# Binding the phosphoesterase domain of an Acrobeloides nanus protein

A phenylalanine near the start of the target chain sits cradled between two helices of a 93-residue minibinder. From there, the binder's third helix runs on toward the target's strands and loops. The target is an A-kinase anchor protein 7-like phosphoesterase domain-containing protein from Acrobeloides nanus.

Target sequence: MLLSKIFNFLFSAFLVQNHQDLKESSISPTGANAFVTFHVKSEDIVKNIQDVQDKLVSIDSRFNTTLQPIKSLHVTIIIVKITEENKKNANIALKDIAAMYKLFHSNMKINFKGISSFGNASLHAEPDEESQTKLMDFYVLVKERFEAHGIASLSQYSFHPHMSISVLDKDEQKILSGKWDSLKSSDFELGVEEVKNIQLCAMSLNQTAQDYNLIMSENLFE

Starting binder sequence: PSELERFAIQLRSQVAQMLQAVERDGLDEYIPTLRSFIARADDLIARARKATPGQKPRILAEAEALQLDALIVLIKVMAAQKKAREKAWLREH

Predicted starting complex, target first:
């Protein structure tokens, strides 16, 4: 039957698209399927981000589909491609990062101050100047350790640490452009995150969990 | 098992895999529909096992209708997954 041939062909394509090891993700232009990150969970920051998200929705209810889930609030350090061949090396790299970082530091405190945007693509919170310097140094360590284990950072842009609040796809950018401008502020104090661990996460947001799927995690401090 | 029973079993398996993916990705709007497709497939399997030759054409027609309904949902799920992956990529860049 022609219908069965069409269905089985598309189902085979569906299986390819849904490859569970993330090696075959076709959405990323660089082939990246994972990212190195820390989550942001400070109660003060979470409350402030929820307030901003509530204001977005009050401006236009269509922002509801654009919001970064509270459980998934994070800062991305590098993006990478994880394969069956390099997964063990990624684990070693995370352990190296934690071991090396704790030799020279007793904590990592990141202060968020300001709400800004990348054009019409995303609204985000920014680390303050001191925290940006800390995160730049951490980025260099993370990138160097992953490269030492054969895993290149796939970022196409200069490192600019941020915590996304709302992200617009191309259709949403067309209809919501400019509507968040009143929420931008260079002096909004959001709070301090004390970073305790780093994670390697799969790039696709799990809508049921309202967070990214964890590949591995490492404590920065004891 | 007959060819008809094998067809219904394969279709159930395919729909179950779609449901797994939808649950994993949090595409909740498709969950009730896919669960109803599994129930329809289970009914078709049971009927195919007991089918007389005269009953087989109706069971086959119902299995083909389910496959068409599953095809429509498959197209929608694949499109929704691609859009979600694009948005995840934009969040990281």
């Amino acid at each position: 039957m022609l219908l069965s041939k069409i269905f089985n062909f598309l189902f085979s394509a569906f299986l390819v698209q849904n490859h569970q090891d993330l090696k075959e993700s076709s959405i990323s232009p660089t082939g990246a399927n994972a990212f190195v990150t820390f989550h942001v969970k400070s109660e003060d920051i979470v409350k402030n981000i929820q307030d901003v998200q509530d204001k977005l929705v009050s401006i236009d209810s269509r922002f509801n589909t654009t919001l970064q889930p509270i459980k998934s609030l994070h800062v991305t350090i590098i993006i990478v491609k994880i394969t069956e061949e390099n997964k063990k090396n990624a684990n070693i790299a995370l352990k190296d990062i934690a071991a090396m970082y704790k030799l020279f530091h007793s904590n990592m405190k990141i202060n968020f101050k300001g709400i800004s945007s990348f054009g019409n693509a995303s609204l985000h919170a920014e680390p303050d100047e001191e925290s940006q310097t800390k995160l730049m140094d951490f980025y260099v360590l993370v990138k160097e350790r992953f490269e030492a284990h054969g895993i290149a950072s796939l970022s196409q842009y200069s490192f600019h640490p941020h915590m996304s609040i709302s992200v617009l796809d191309k259709d949403e950018q067309k209809i919501l452009s400019g509507k968040w401008d009143s929420l931008k502020s260079s002096d909004f104090e959001l709070g301090v995150e004390e970073v305790k661990n780093i994670q390697l996460c799969a790039m696709s947001l799990n809508q049921t969990a309202q967070d990214y799927n964890l590949i591995m995690s490492e404590n920065l401090f004891e | 098992p007959s060819e008809l029973e094998r067809f219904a079993i394969q279709l159930r398996s395919q729909v179950a895999q779609m449901l797994q993916a939808v649950e994993r990705d949090g595409l909740d709007e498709y969950i009730p529909t896919l669960r109803s497709f599994i129930a329809r497939a289970d009914d078709l399997i049971a009927r195919a096992r007991k089918a007389t030759p005269g009953q087989k054409p109706r069971i086959l027609a119902e299995a083909e209708a389910l496959q068409l309904d599953a095809l429509i949902v498959l197209i929608k799920v694949m499109a929704a997954q691609k859009k979600a992956r694009e948005k995840a990529w934009l969040r990281e860049h």

Every structure and effect described here is a model's prediction, and none has been checked by experiment. Mutations always refer to the binder. Each variant is built on and compared with the reference, the best design so far, which changes only where stated.

## Along the binder's third helix

Say we engineer A70Y and Q81M into helix 3. Gain, loss, or no real change in binding? A predicted loss. In the reference, binder A70 rests against target F7, and binder Q81 hydrogen-bonds to target Q17 and N18. The variant has no reliable modelled pose. Tyrosine may crowd the site, and methionine cannot replace an amide's hydrogen bonds, but the two effects cannot be separated.

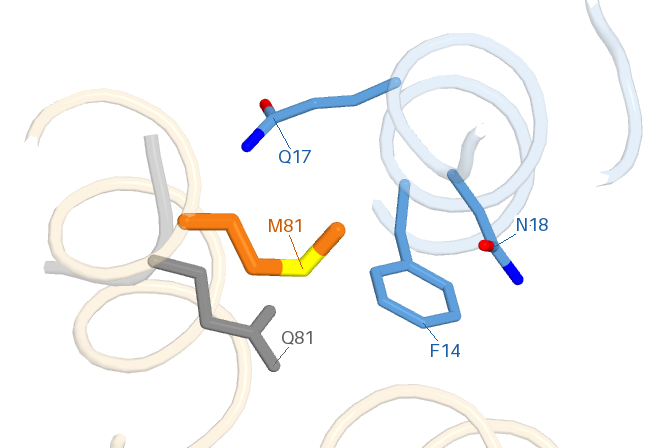
Q81M beside target F14, Q17 and N18, with the old side chain gray, the new one orange and the target's residues blue. Dashes in these pictures mark polar contacts in a single prediction; a bond that most other predictions lack is treated as absent in the text.

Are K83S in helix 3 and H93Q at the binder's tip deleterious to binding? No, they are predicted to be advantageous, and this variant becomes the reference. Binder K83 forms salt bridges with target D169 and D171, whereas serine hydrogen-bonds to D169 alone. Glutamine lies against target Y157, as histidine does. Binder E86 and K87 gain packing against target K170 and L168, so the shorter serine may let the helix settle closer.

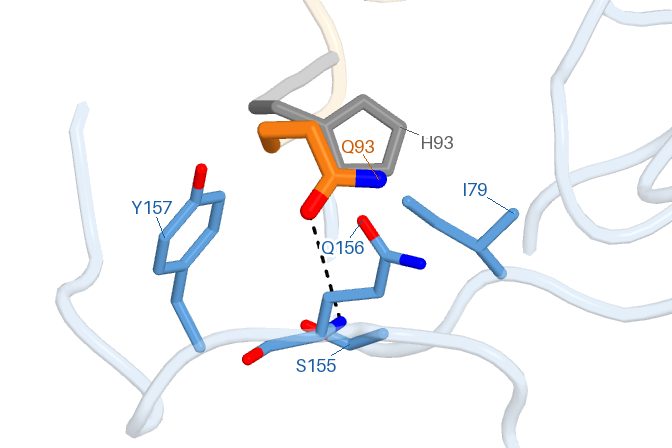
H93Q with target I79, S155, Q156 and Y157.

## The first helix and lysine 87

Would Q14I in helix 1 and K87L in helix 3 likely compromise the binder's hold? Yes, severely, according to the prediction. Binder Q14 lies on target F7 and F11 and hydrogen-bonds to N8. Binder K87 runs along target V167, L168 and D169, hydrogen-bonds to the T65 backbone and pairs with E172. Neither hydrophobic replacement can supply those polar bonds, and no convincing pose emerges.

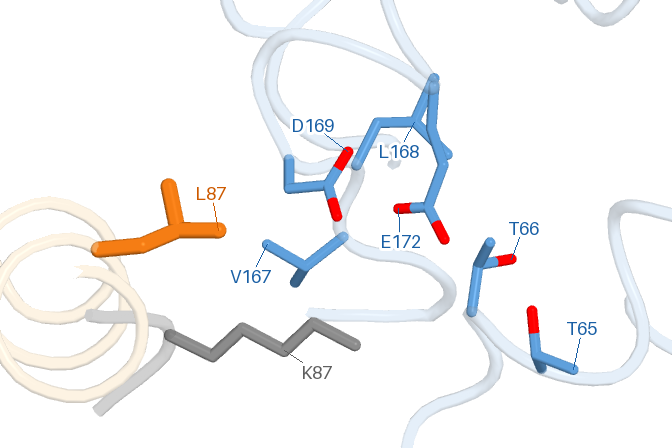
K87L with target T65, T66, V167, L168, D169 and E172.

Say we introduce Q14S in helix 1 and L68I in helix 3. Gain, loss, or no real change? No real change is predicted. Serine still touches target F7 and F11 but gives up the bond to N8, and isoleucine meets target L3 as leucine does. The N8 bond therefore seems dispensable, which shifts suspicion for the previous result toward K87L, although isoleucine at 14 could fit poorly too.

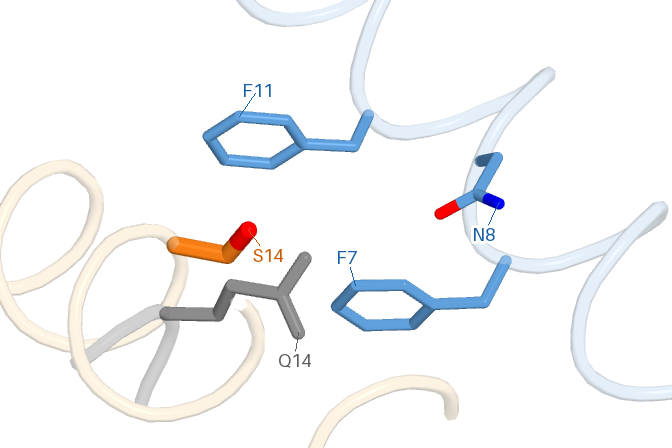
Q14S with target F7, N8 and F11.

Is Q17Y in helix 1, paired with K87L, deleterious? Yes, the predicted loss is large. Binder Q17 normally rests on target F11, but this variant cannot be placed with confidence. Both variants carrying K87L lose their pose, suggesting that the lysine's bonds to target T65 and E172 help anchor the helix. The tyrosine's own effect is unknown.

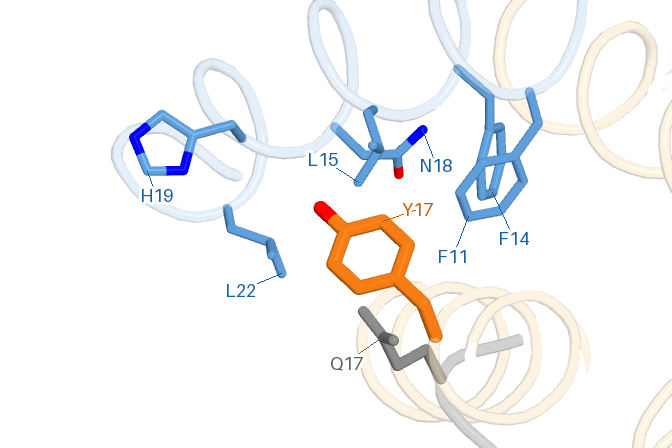
Q17Y with target F11, F14, L15, N18, H19 and L22.

## The binder's C-terminal end and the helical face

Would K82Q and E92Y, both in helix 3, likely compromise the hold? Unlikely; it is predicted to tighten greatly, and this variant becomes the reference. Position 82 has no consistent target contact before or after. Binder E92 hydrogen-bonds to target H74 and T76 amid F35, I79 and M203. Tyrosine packs against target F35, M203 and Y212, bonds to the M203 and S204 backbone, and uses its own backbone to bind T76. Binder R91 also gains bonds to target L67 and H74. E92Y is the likelier cause, since a ring with a polar tip suits this partly hydrophobic pocket.

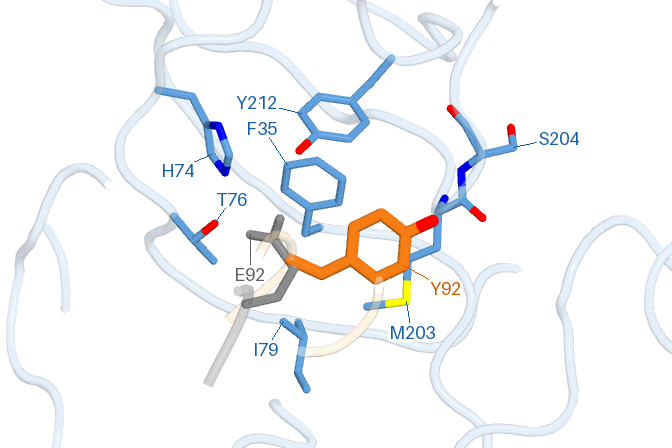
E92Y with target F35, H74, T76, I79, M203, S204 and Y212.

Say we engineer Q14G into helix 1 and I75S into helix 3. Gain, loss, or no real change? A large predicted loss. Glycine only grazes target F11, without the contacts to F7 and N8, and serine abandons the isoleucine's contact with target L10. Binder L71, L74 and M78 each lose some packing, though L71 picks up target L10. The hydrophobic face probably becomes underfilled, and glycine may also loosen the helix.

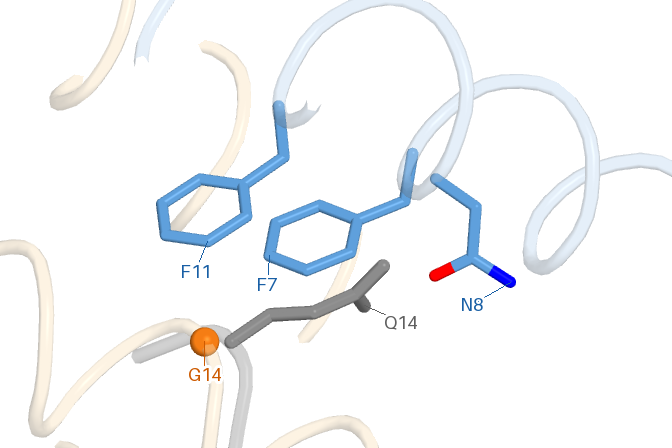
Q14G with target F7, N8 and F11.

Are L90R and Y92N, near the end of helix 3, deleterious? Yes, they are predicted to be strongly so. Arginine keeps the leucine's contacts with target A121 and V167 but brings charge to a nonpolar patch. Asparagine touches target F35, I79 and M203 and bonds to T76, yet misses Y212 and the M203 and S204 backbone. Either mismatch could be responsible.

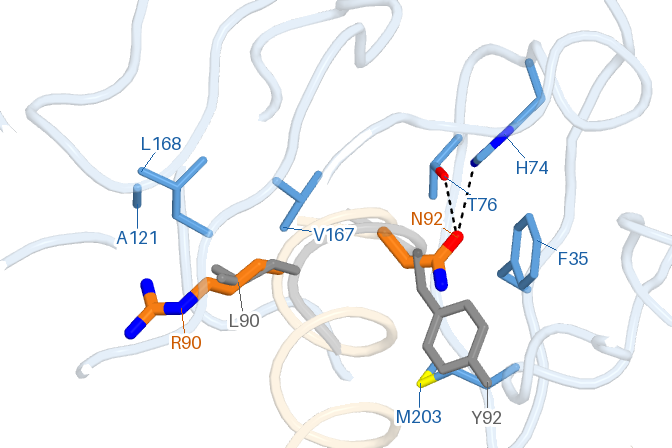
Y92N and L90R with target F35, H74, T76, A121, V167, L168 and M203.

Would R24K in helix 1 and Y92F in helix 3 likely compromise the hold? Yes, it is expected to weaken sharply. Binder R24 bonds to target N18 and lies on L22, whereas lysine merely brushes Q20. Phenylalanine packs in the pocket against target F35, I79, M203 and Y212 but makes none of the tyrosine's hydrogen bonds. The hydroxyl probably matters, although R24K could also account for the loss.

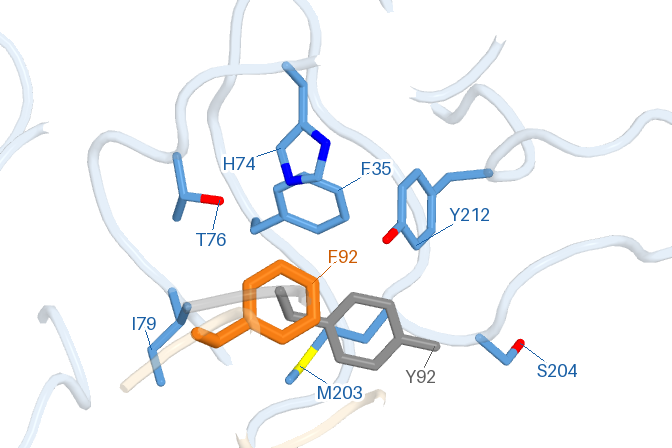
Y92F with target F35, H74, T76, I79, M203, S204 and Y212.

Say we restore two starting residues with S83K and Q93H. Gain, loss, or no real change? A large loss is predicted. Lysine trades the serine's bond to target D169 for a salt bridge with D171. Binder Q93 only skims target T76, Y157 and H162, while histidine packs against I79 and bonds to H162 through its backbone. These contacts look reasonable and do not explain the loss, but the direction agrees with the earlier comparison of these pairs.

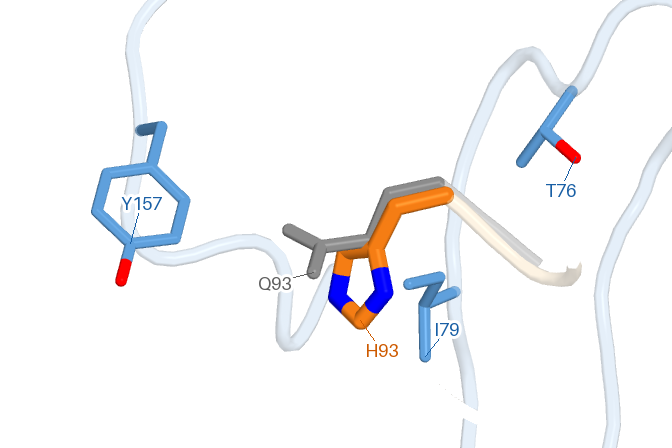
Q93H with target T76, I79 and Y157.

## Position 85 and the surrounding interface

Are Q82E and R85E in helix 3 deleterious? No, they are predicted to be about neutral. Position 82 still makes no lasting contact. Binder R85 lies on target Q17 and pairs with D21, while glutamate lies on K23 and I27 and pairs with K23. The target offers both charges here, which may be why a reversal is tolerated.

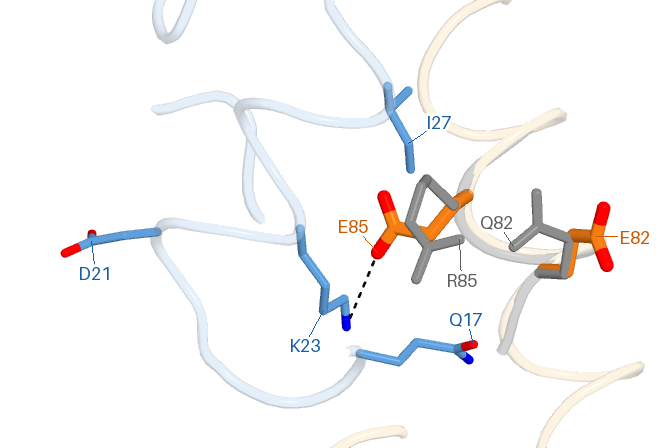
R85E and Q82E with target Q17, D21, K23 and I27.

Would R85F and L90F in helix 3 likely compromise the hold? Yes, the model expects a much weaker one. Phenylalanine at 85 loses target Q17 and D21 without finding a steady partner. At 90, it keeps target A121 but loses V167. A missing charge pair and a ring that fits less well than leucine are both plausible causes.

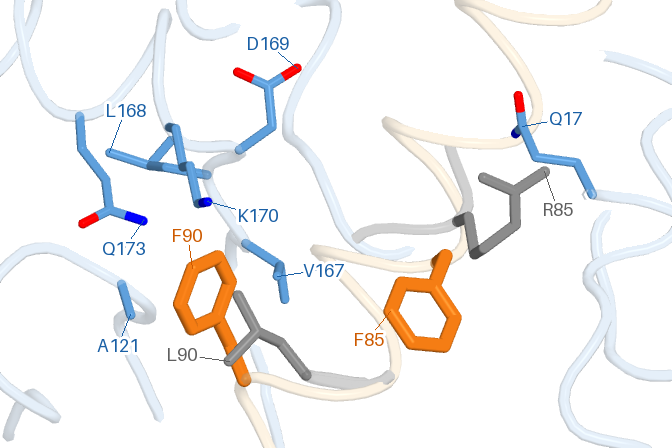
L90F and R85F with target Q17, A121, V167, L168, D169, K170 and Q173.

Say we put Q67A and V77Y into helix 3. Gain, loss, or no real change? A large predicted loss. Binder Q67 covers target L3, S4 and F7 and hydrogen-bonds to S4, while alanine retains only F7. Tyrosine packs against target F14, which valine hardly reaches. The added contact may fail to repay what Q67 provides, or the ring may carry a cost of its own.

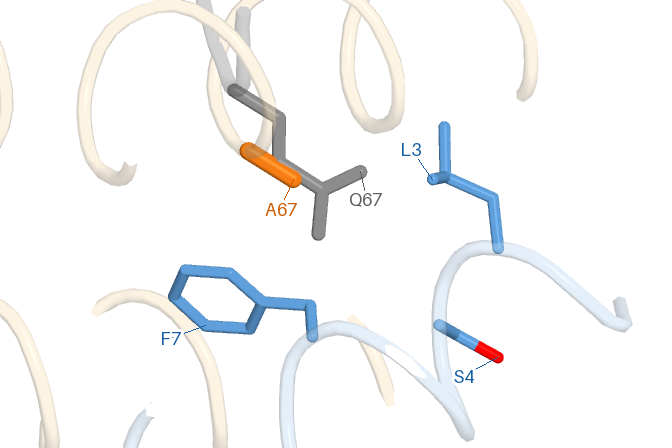
Q67A with target L3, S4 and F7.

Are R85A and R91Q in helix 3 deleterious? Yes, predicted binding falls steeply. Alanine loses the salt bridge and just grazes target S25 and I27. Glutamine at 91 keeps target Q68 and V167 and finds Y212 and H162, but loses the arginine's bonds to T66, L67 and H74. Binder Y92 also loses its bond to target T76, so the whole tip may be seated less well.

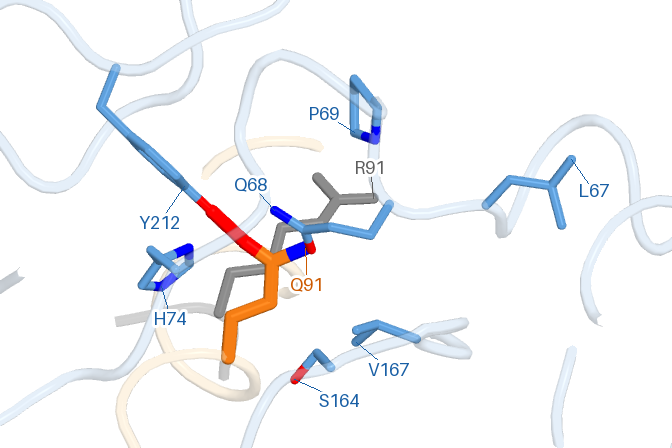
R91Q with target L67, Q68, P69, H74, S164, V167 and Y212.

Would F7D in helix 1 and R85H in helix 3 likely compromise the hold? Yes, markedly, in the model. The binder's own F7 only brushes target S4, and aspartate makes no stable contact. Histidine gives up target Q17 and D21 for a faint touch on L205. Binder Q67 also loses its bond to target S4, so F7D may act indirectly alongside the lost salt bridge.

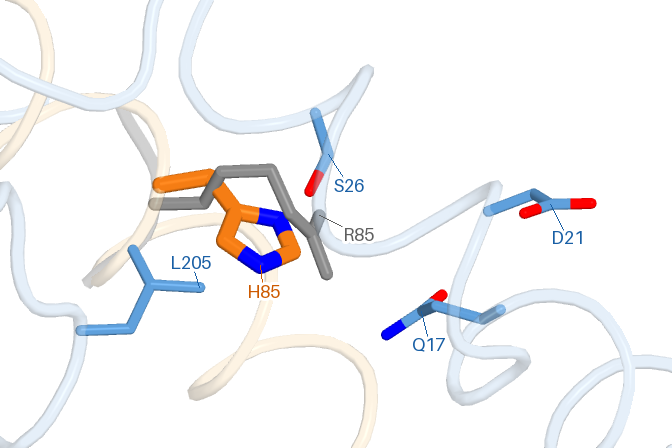
R85H with target Q17, D21, S26 and L205.

Say we engineer M78H and R85Y into helix 3. Gain, loss, or no real change? The prediction is a large loss. Binder M78 packs among target L10, A13 and F14, whereas histidine scarcely touches Q17, and binder I75 loses target L10 too. Tyrosine rests on target I27 with no salt bridge. A rigid, polar ring probably serves the hydrophobic patch poorly, though both mutations may contribute.

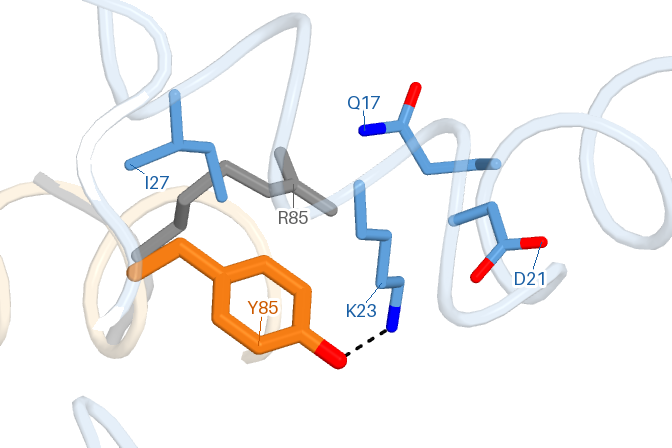
R85Y with target Q17, D21, K23 and I27.

## Polar contacts along the third helix

Are S83K and K87R deleterious? Yes, heavily so by prediction. Lysine at 83 again swaps target D169 for D171. Arginine at 87 pairs with target D169 and E172 and bonds to the V167 backbone, but loses T65 and L168. Binder Y92 also loses target Y212. Despite the added salt bridges, placement seems to matter more than charge alone.

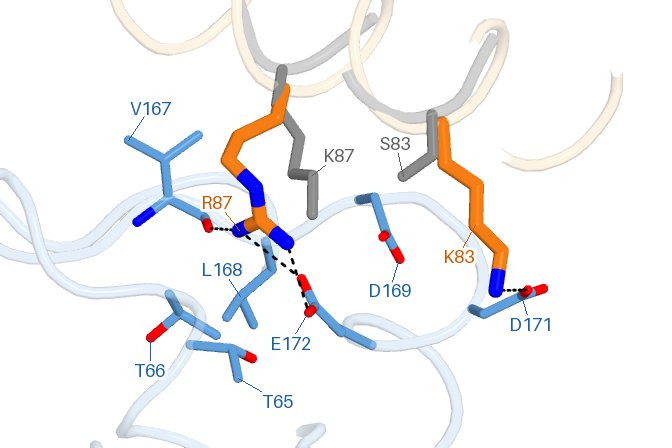
K87R and S83K with target T65, T66, V167, L168, D169, D171 and E172.

Would L68F and Q81N in helix 3 likely compromise the hold? Yes, it is predicted to loosen considerably. Phenylalanine still meets target L3, though binder Q67 loses that contact. Asparagine, one methylene shorter than glutamine, loses the bonds to target Q17 and N18 and barely reaches Q17 and L205. Shorter reach is a likely cause, but bulk at 68 may share the blame.

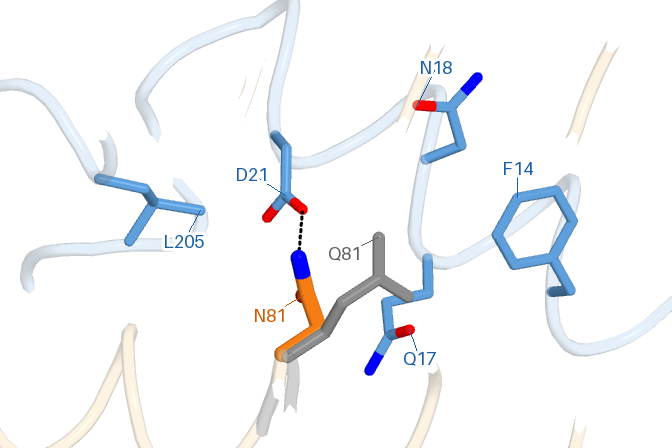
Q81N with target F14, Q17, N18, D21 and L205.

## The whole interface

The best design carries K82Q, K83S, E92Y and H93Q. It has a confidently modelled interface and is predicted to bind far better than the starting design.

Final binder sequence: PSELERFAIQLRSQVAQMLQAVERDGLDEYIPTLRSFIARADDLIARARKATPGQKPRILAEAEALQLDALIVLIKVMAAQQSAREKAWLRYQ

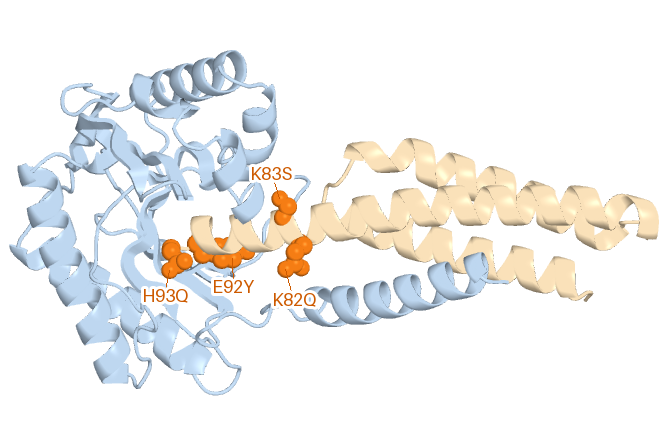
The final complex, with the target pale blue, the binder pale orange and the side chains that differ from the start as orange spheres.

Because the mutations come in pairs, preferences at single positions are inferences. Against target L3, F7, L10, F11 and F14, the predictions favor a well-filled hydrophobic face, including binder L71, L74, I75 and M78, with leucine or isoleucine at 68. At its edges they favor glutamine at 67 and 81 and arginine at 24, which reach target S4, Q17 and N18. Position 14 accepts glutamine or serine, and 85 seems to need a charged side chain of either sign.

At the binder's C-terminal end, the predictions favor tyrosine at 92, with its ring against target F35, M203 and Y212 and its hydroxyl able to reach the backbone. They also favor arginine at 91, leucine at 90 against target A121 and V167, lysine at 87 between target T65 and E172, and serine at 83 together with glutamine at 93. They argue against small or polar replacements in the hydrophobic face, uncharged residues at 85 or 87, and assuming that a similar side chain or an extra salt bridge will serve as well.